A nanobody against the archaeal UPF0201 protein DRN28_05690

A tyrosine on a loop near the start of the chain marks the site considered here on DRN28_05690, a UPF0201 protein from Archaea. The site also takes in strands that mix hydrophobic and charged side chains. All structures and binding outcomes below were computed, and none was measured.

Target sequence: MKGRVEIRVPLYPTESEEKVREAVLRIFPDAELRCEGEMLLGEAEELDTFLDIIKRHRIRDSAREFLLRRKSSGEYIFELNKQVATVGVVNFVEEQQPLGSILVILRPESDEEFIKRLTPTFEESEGEE

Starting nanobody: QVQLQESGGGLVQAGGSLTLSCAVSGLTLPLRATGWFRQAPGKEREFVAAIIKSDGSTYYTDSVKGRFTISRDNAKNTVFLQMNSLKPEDTAVYYCAASPWDQVPFLGRLNFYVYWGQGTQVTVSS

This is the structural model for those sequences.
Amino acid sequence: MKGRVEIRVPLYPTESEEKVREAVLRIFPDAELRCEGEMLLGEAEELDTFLDIIKRHRIRDSAREFLLRRKSSGEYIFELNKQVATVGVVNFVEEQQPLGSILVILRPESDEEFIKRLTPTFEESEGEE
Amino acid sequence: QVQLQESGGGLVQAGGSLTLSCAVSGLTLPLRATGWFRQAPGKEREFVAAIIKSDGSTYYTDSVKGRFTISRDNAKNTVFLQMNSLKPEDTAVYYCAASPWDQVPFLGRLNFYVYWGQGTQVTVSS
């Protein structure tokens, strides 16, 4: 599945730029990343890894509900936990973290198909959070 | 969608005062810092002041300390910049900006702010 993804991450001087880059790439492996003014900035198009992590970790129901609260005009704007992203975990953040977050601005090519990928079937709903 | 709208700009004599307002609407993302930036003709946009939503702490560029005060009305989602003792070198377009982050070392960085207003002109005559 394709879309437009914009990524912004504050980089504290005490953080490893390499580890933060790796965290972003574990969720958006096609991201093109550059460092500018102590910010890591990125662009990506592939949504499959992000969606597959959510499915594999069985959080599609909670992710869908969270993302719908973050939708406006066909865009989703949300924050991911920076630290757990280093181990390939998608965790949606509402409270500010000490070292910031991964800000994601996501416009899927098809919003209907995007939401469908976040919606388990009736049989799959057992074990979803 | 989040929108920022500045108001309160205008023409004022040196030594005078103005109050700028920034109204925030369409909140789909928690905004944790709001700042003011300014851009004079032919110059880069520069940090003026910021306020942190969680604790109300305020930060200023050196050239405005003691003259400018940033404040917030949380009930109305409005941030103010009180500008006193205005000087001709304060002449600029003033921009309101908002960020989902509140990390202090980044408050002066343009890319730290995700939403921007369209700007309001402040002109200080001699």

Residues are numbered sequentially along each chain, without an antibody numbering scheme. In the starting model, the nanobody's CDR3 loop covered that tyrosine, target Y12, and the target's strand residues R8, M39 and L103, while CDR1 met target R70, I77 and E79. A script chose the swaps, all in the binder, and made each mutant from the best design so far, called the template.

The first mutant, P100R, replaced a CDR3 proline that rested against target L103. It was predicted to be severely damaging. The arginine formed a salt bridge with target E79 but also came close to the positive charge of target R70. Repulsion, or the loss of proline's restraint on the loop, may have outweighed the new ion pair.

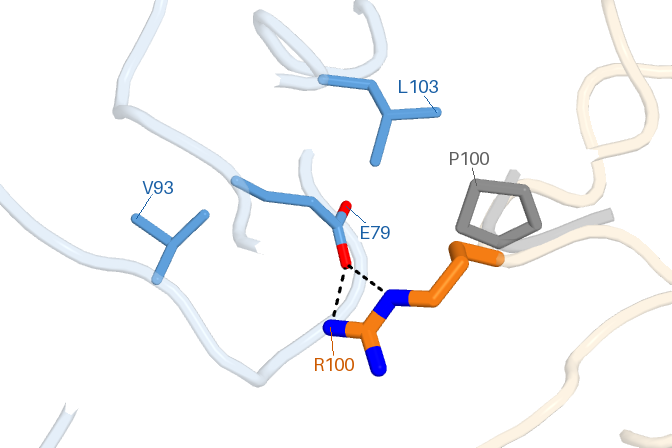
P100R near target E79, V93 and L103, with the old side chain in gray, the new one in orange and target residues in blue. Each close-up shows one of several predicted models, with close polar atoms joined by dashes; only those that persist from model to model count as bonds in the text.

F112W enlarged a CDR3 phenylalanine that only grazed target M39. The mutant underperformed in silico. Tryptophan lay against target P10 and M39, but binder F106 lost P10, and binder N111 lost both M39 and its backbone hydrogen bond to target R8. The larger ring probably made its contacts at its neighbours' expense.

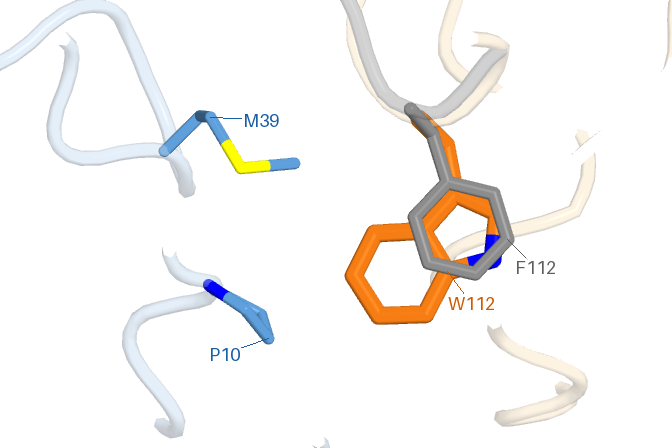
F112W beside target P10 and M39.

P100K+W101Y changed the proline on target L103 together with the adjacent tryptophan, which touched target R8, P10, M39, G100 and L103 and hydrogen-bonded to S101. The predicted effect was strongly negative. The complex could not be modelled reliably, leaving no new contacts to interpret. Shrinking such a well-connected ring could be costly, but so could another positive charge at position 100, and the pair did not separate these effects.

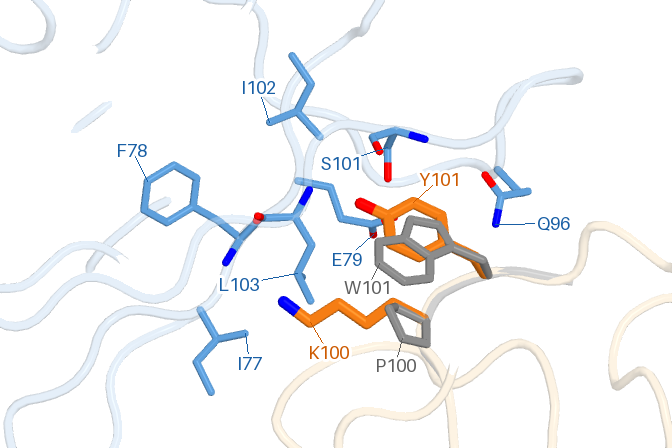
P100K+W101Y laid onto the template's pose, near target E79, Q96, S101 and L103.

In L29F+Y113W, the old CDR1 leucine touched target I77, and the old CDR3 tyrosine made a backbone hydrogen bond to target R8. The pair was predicted to be tolerated, with no clear gain, and was not kept. Phenylalanine reached target R70, I77, F78, E79 and L103, while tryptophan preserved the bond to R8. A wider footprint did not in itself make a better design.

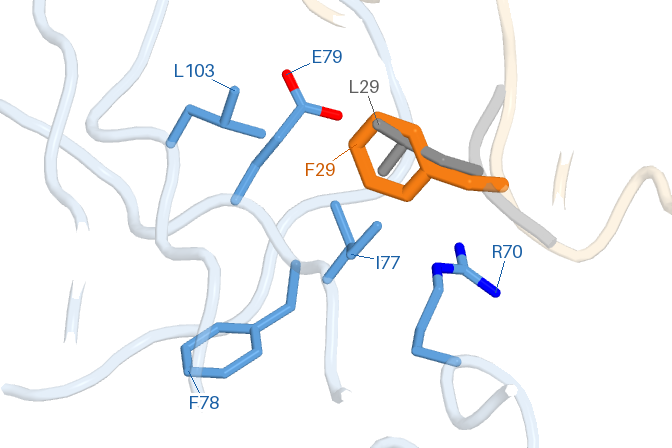
The L29F swap of L29F+Y113W, among target R70, I77, F78, E79 and L103.

Y113D put a small acid in place of the tyrosine whose backbone bonded to target R8. This mutant underperformed badly in silico, and its placement on the target was uncertain. Although aspartate might seem a natural partner for arginine, the original bond came from the main chain. The aromatic ring may have helped hold that stretch of CDR3 in shape.

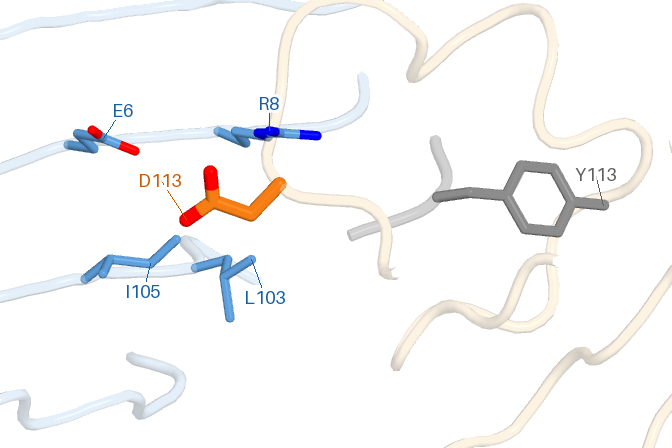
Y113D laid onto the template's pose, with target E6, R8, L103 and I105.

T28D+F112I altered two lightly engaged residues: T28 in CDR1 skimmed target R69 through S72, and F112 brushed target M39. The predicted effect was negative. Aspartate found no lasting partner despite the basic residues in that stretch, and isoleucine settled against M39. Binder Q1, R32 and W101 lost contacts with target S72, Q96 and G100, respectively. The binder may have shifted, though neither swap could be blamed alone.

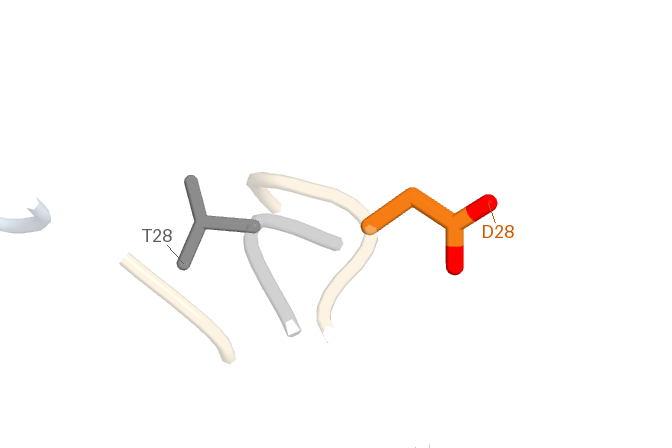
The T28D swap of T28D+F112I, with the old binder laid onto the new pose and no target residue near enough to draw.

L29F alone exchanged the leucine on target I77 for an aromatic ring. It performed about level with the template in silico and was set aside. The ring touched target I77, F78, E79 and L103, suggesting that this patch had room for more bulk but offered little reward for it.

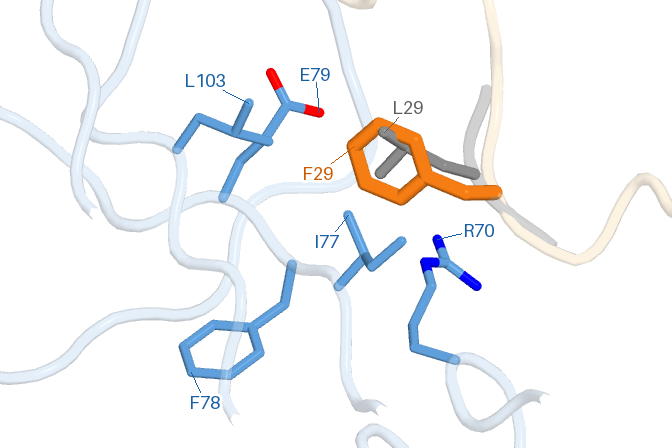
L29F with target R70, I77, F78, E79 and L103.

L29A shortened the same leucine on target I77 to a methyl group. This was predicted to be damaging. Alanine kept no stable contact with the target. Since leucine and phenylalanine served about equally, the position seemed to need a hydrophobic side chain long enough to reach I77.

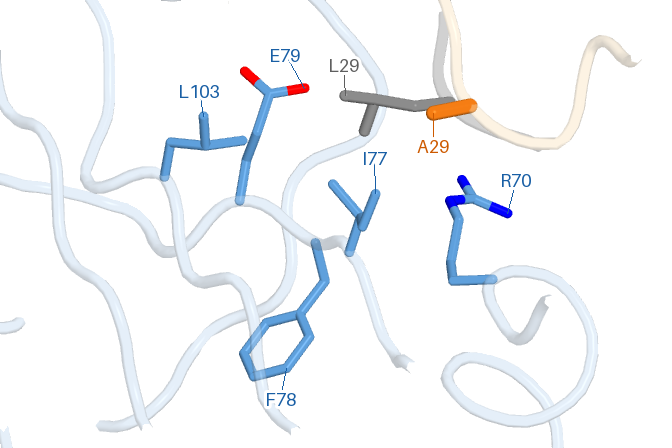
L29A with target R70, I77, F78, E79 and L103.

V114I added one carbon to a CDR3 valine that leaned on target L103. The mutant outperformed the starting design in silico and became the template. Isoleucine kept L103 and also reached target R8. Binder N111 and Y113 lost their backbone bonds to R8, while N111 gained a hydrogen bond to the backbone of target E36. The benefit plausibly came from fuller packing, since arginine's hydrocarbon stem can accept a nonpolar neighbour.

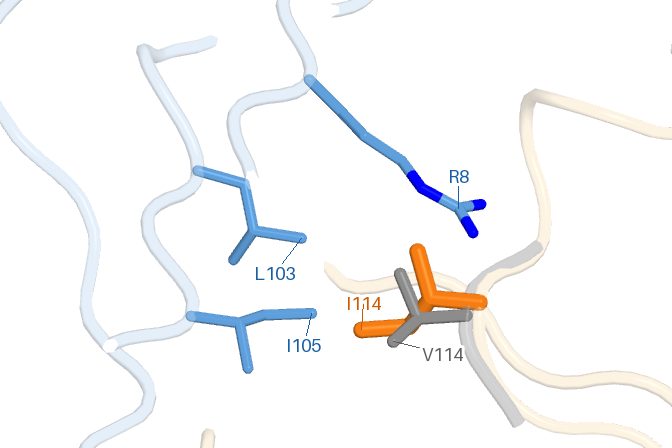
V114I beside target R8, L103 and I105.

Q103N shortened a CDR3 glutamine that lay against target Y12 and hydrogen-bonded to the backbone of target Q97. The predicted effect was neutral, so the template stood. Asparagine bonded to Y12 and to the backbone of target P98, apparently trading one polar arrangement for another of similar worth.

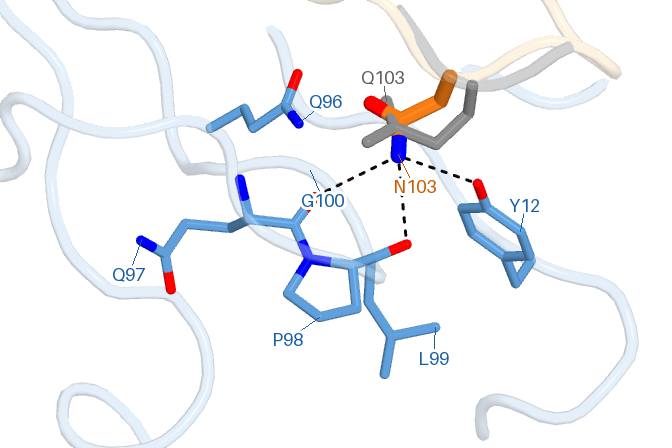
Q103N with target Y12 and the loop from Q96 to G100.

Y113G removed the side chain of a tyrosine that now made only glancing contact with target R8. It was predicted to be highly damaging. Glycine still grazed R8, so local contacts did not explain the drop, but binder W101, D102 and Q103 all lost contacts farther away. With tryptophan tolerated earlier and aspartate damaging, a large aromatic residue here probably supported the conformation of CDR3.

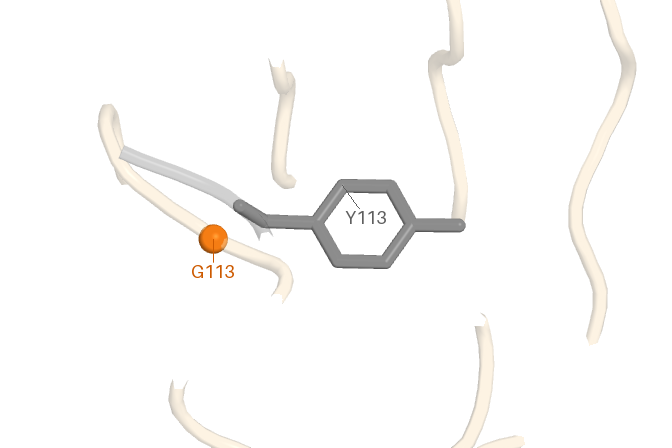
Y113G, with no target residue close enough to be shown.

R109N+N111W replaced a CDR3 arginine that formed a salt bridge with target E38, and an asparagine that touched target M39 and bonded to the E36 backbone. The predicted effect was positive, and both swaps joined V114I in the template. Binder N109 hydrogen-bonded to E38 and the E36 backbone and touched M39. Binder W111 spread across target R8, E36, M39 and L41, and the backbone bonds from positions 111 and 113 to R8 returned. A broad ring over the strands, with a short polar neighbour at the acidic loop, likely suited this surface, although neither swap was tested alone.

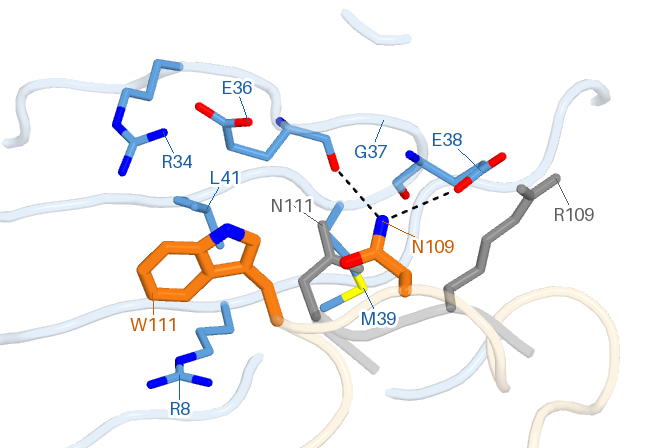
R109N+N111W among target R8, E36, E38, M39 and L41.

Y115I changed a CDR3 tyrosine that by then rested on target I77. The mutant underperformed the template in silico. Isoleucine made no persistent contact, which suggested that hydrophobic character could not substitute for the ring's reach.

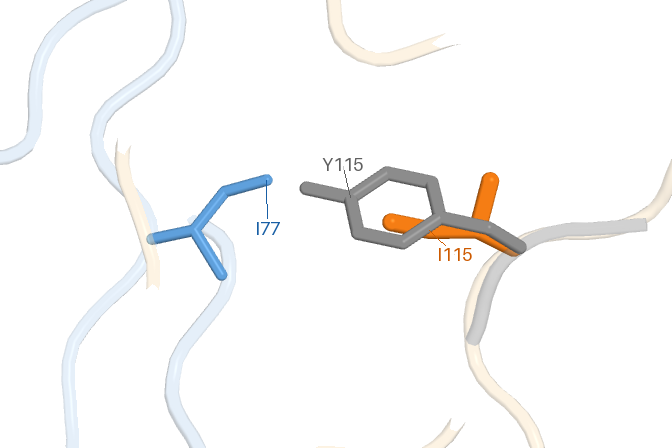
Y115I next to target I77.

Q103N was then made in the current template, where the glutamine touched target Y12 and G100 and hydrogen-bonded to Y12 and the Q97 backbone. Here it was predicted to be advantageous, and it was carried forward. Asparagine bonded to target Y12, Q96 and the P98 backbone, and binder P105 came against Y12. The same swap had been neutral before R109N+N111W, so its value evidently depended on the rest of the loop.

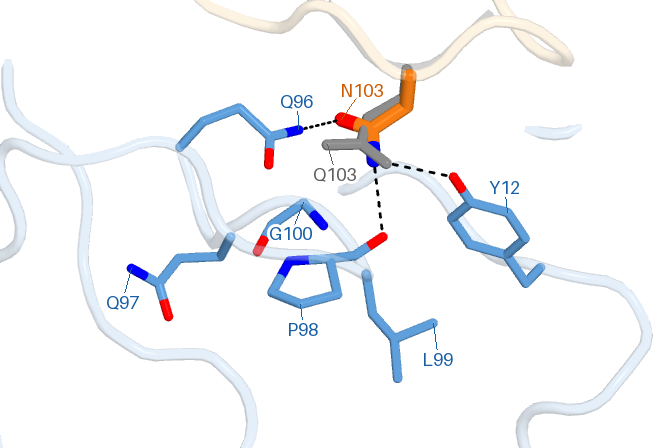
Q103N in the template carrying R109N+N111W, with target Y12 and Q96 through G100.

N103G stripped away that asparagine side chain, the partner of target Y12, Q96 and P98. The swap was predicted to be tolerated, without displacing the template. Glycine scarcely met Y12, and binder P105 lost its contact with that ring. Asparagine's hydrogen bonds were therefore a doubtful explanation for its advantage. Perhaps this version of the loop simply sat better without the longer glutamine.

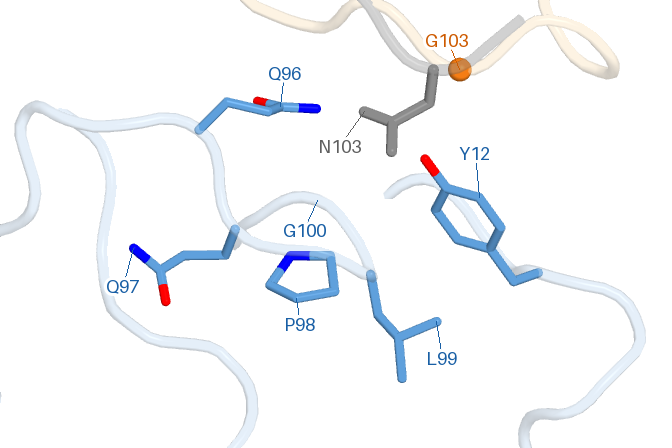
N103G near target Y12, Q96, Q97 and P98.

F106I replaced a CDR3 ring nestled against target P10, L11, Y12 and E38. Its predicted effect was negative. Isoleucine touched target P10, E38 and M39 but no longer L11 or Y12, and binder N103 and P105 also lost contacts. The branched side chain probably covered this target loop less well than a flat ring.

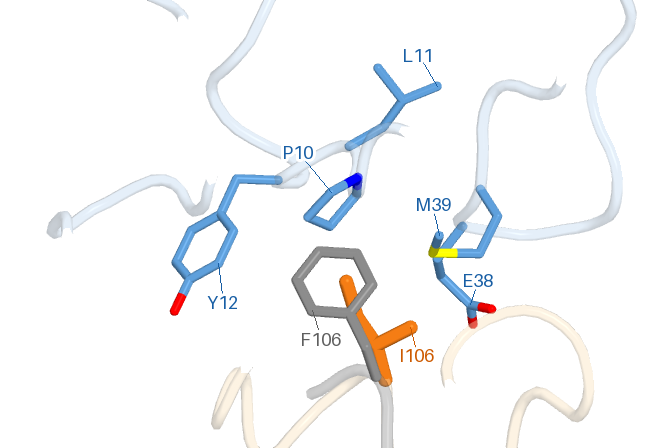
F106I among target P10, L11, Y12, E38 and M39.

P105L exchanged the CDR3 proline lying on target Y12 for leucine. The mutant underperformed by a wide margin in silico. Leucine met target P13 instead, binder N103 lost its bonds to target Q96 and P98, and binder F112 lost target M39. Because N103G had shed the P105 contact and those bonds at no clear cost, the likelier cause was the loss of proline's backbone restraint or the added bulk of leucine.

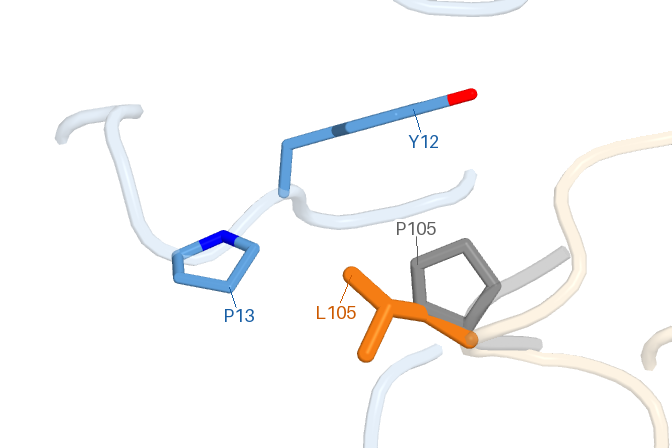
P105L beside target Y12 and P13.

The best design overall was Q103N+R109N+N111W+V114I, with every swap in CDR3. It far outperformed the starting nanobody in silico, and its interface was modelled with confidence.

Final sequence: QVQLQESGGGLVQAGGSLTLSCAVSGLTLPLRATGWFRQAPGKEREFVAAIIKSDGSTYYTDSVKGRFTISRDNAKNTVFLQMNSLKPEDTAVYYCAASPWDNVPFLGNLWFYIYWGQGTQVTVSS

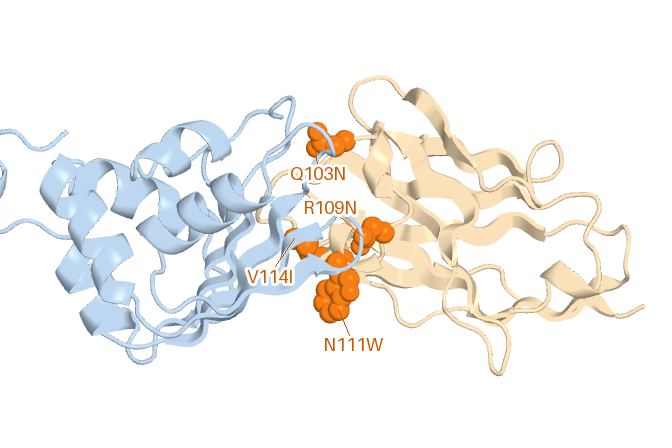
The whole final complex, with the target in pale blue, the binder in pale orange and the side chains of Q103N+R109N+N111W+V114I as orange spheres.

Taken together, the predictions favored a binder that covered the target's R8, M39, L41 and L103 with large, mostly nonpolar side chains. Binder W101, W111 and I114 supplied that cover, with W111 accompanied by a short polar N109 at target E36 and E38. They also favored an aromatic residue at binder position 106 against target P10 through Y12, and a small residue, asparagine or glycine, at binder position 103. Target I77 was best served by leucine or phenylalanine at binder position 29 and tyrosine at 115. Binder R32 kept its salt bridge to target E79, though it was never varied.

The predictions also favored keeping the binder residues that seemed to shape CDR3: prolines at 100 and 105, phenylalanine at 112 and a large aromatic at 113. They argued against a positive charge at 100 near target R70, a bulkier ring at 112, and shorter side chains at 29, 106, 113 or 115.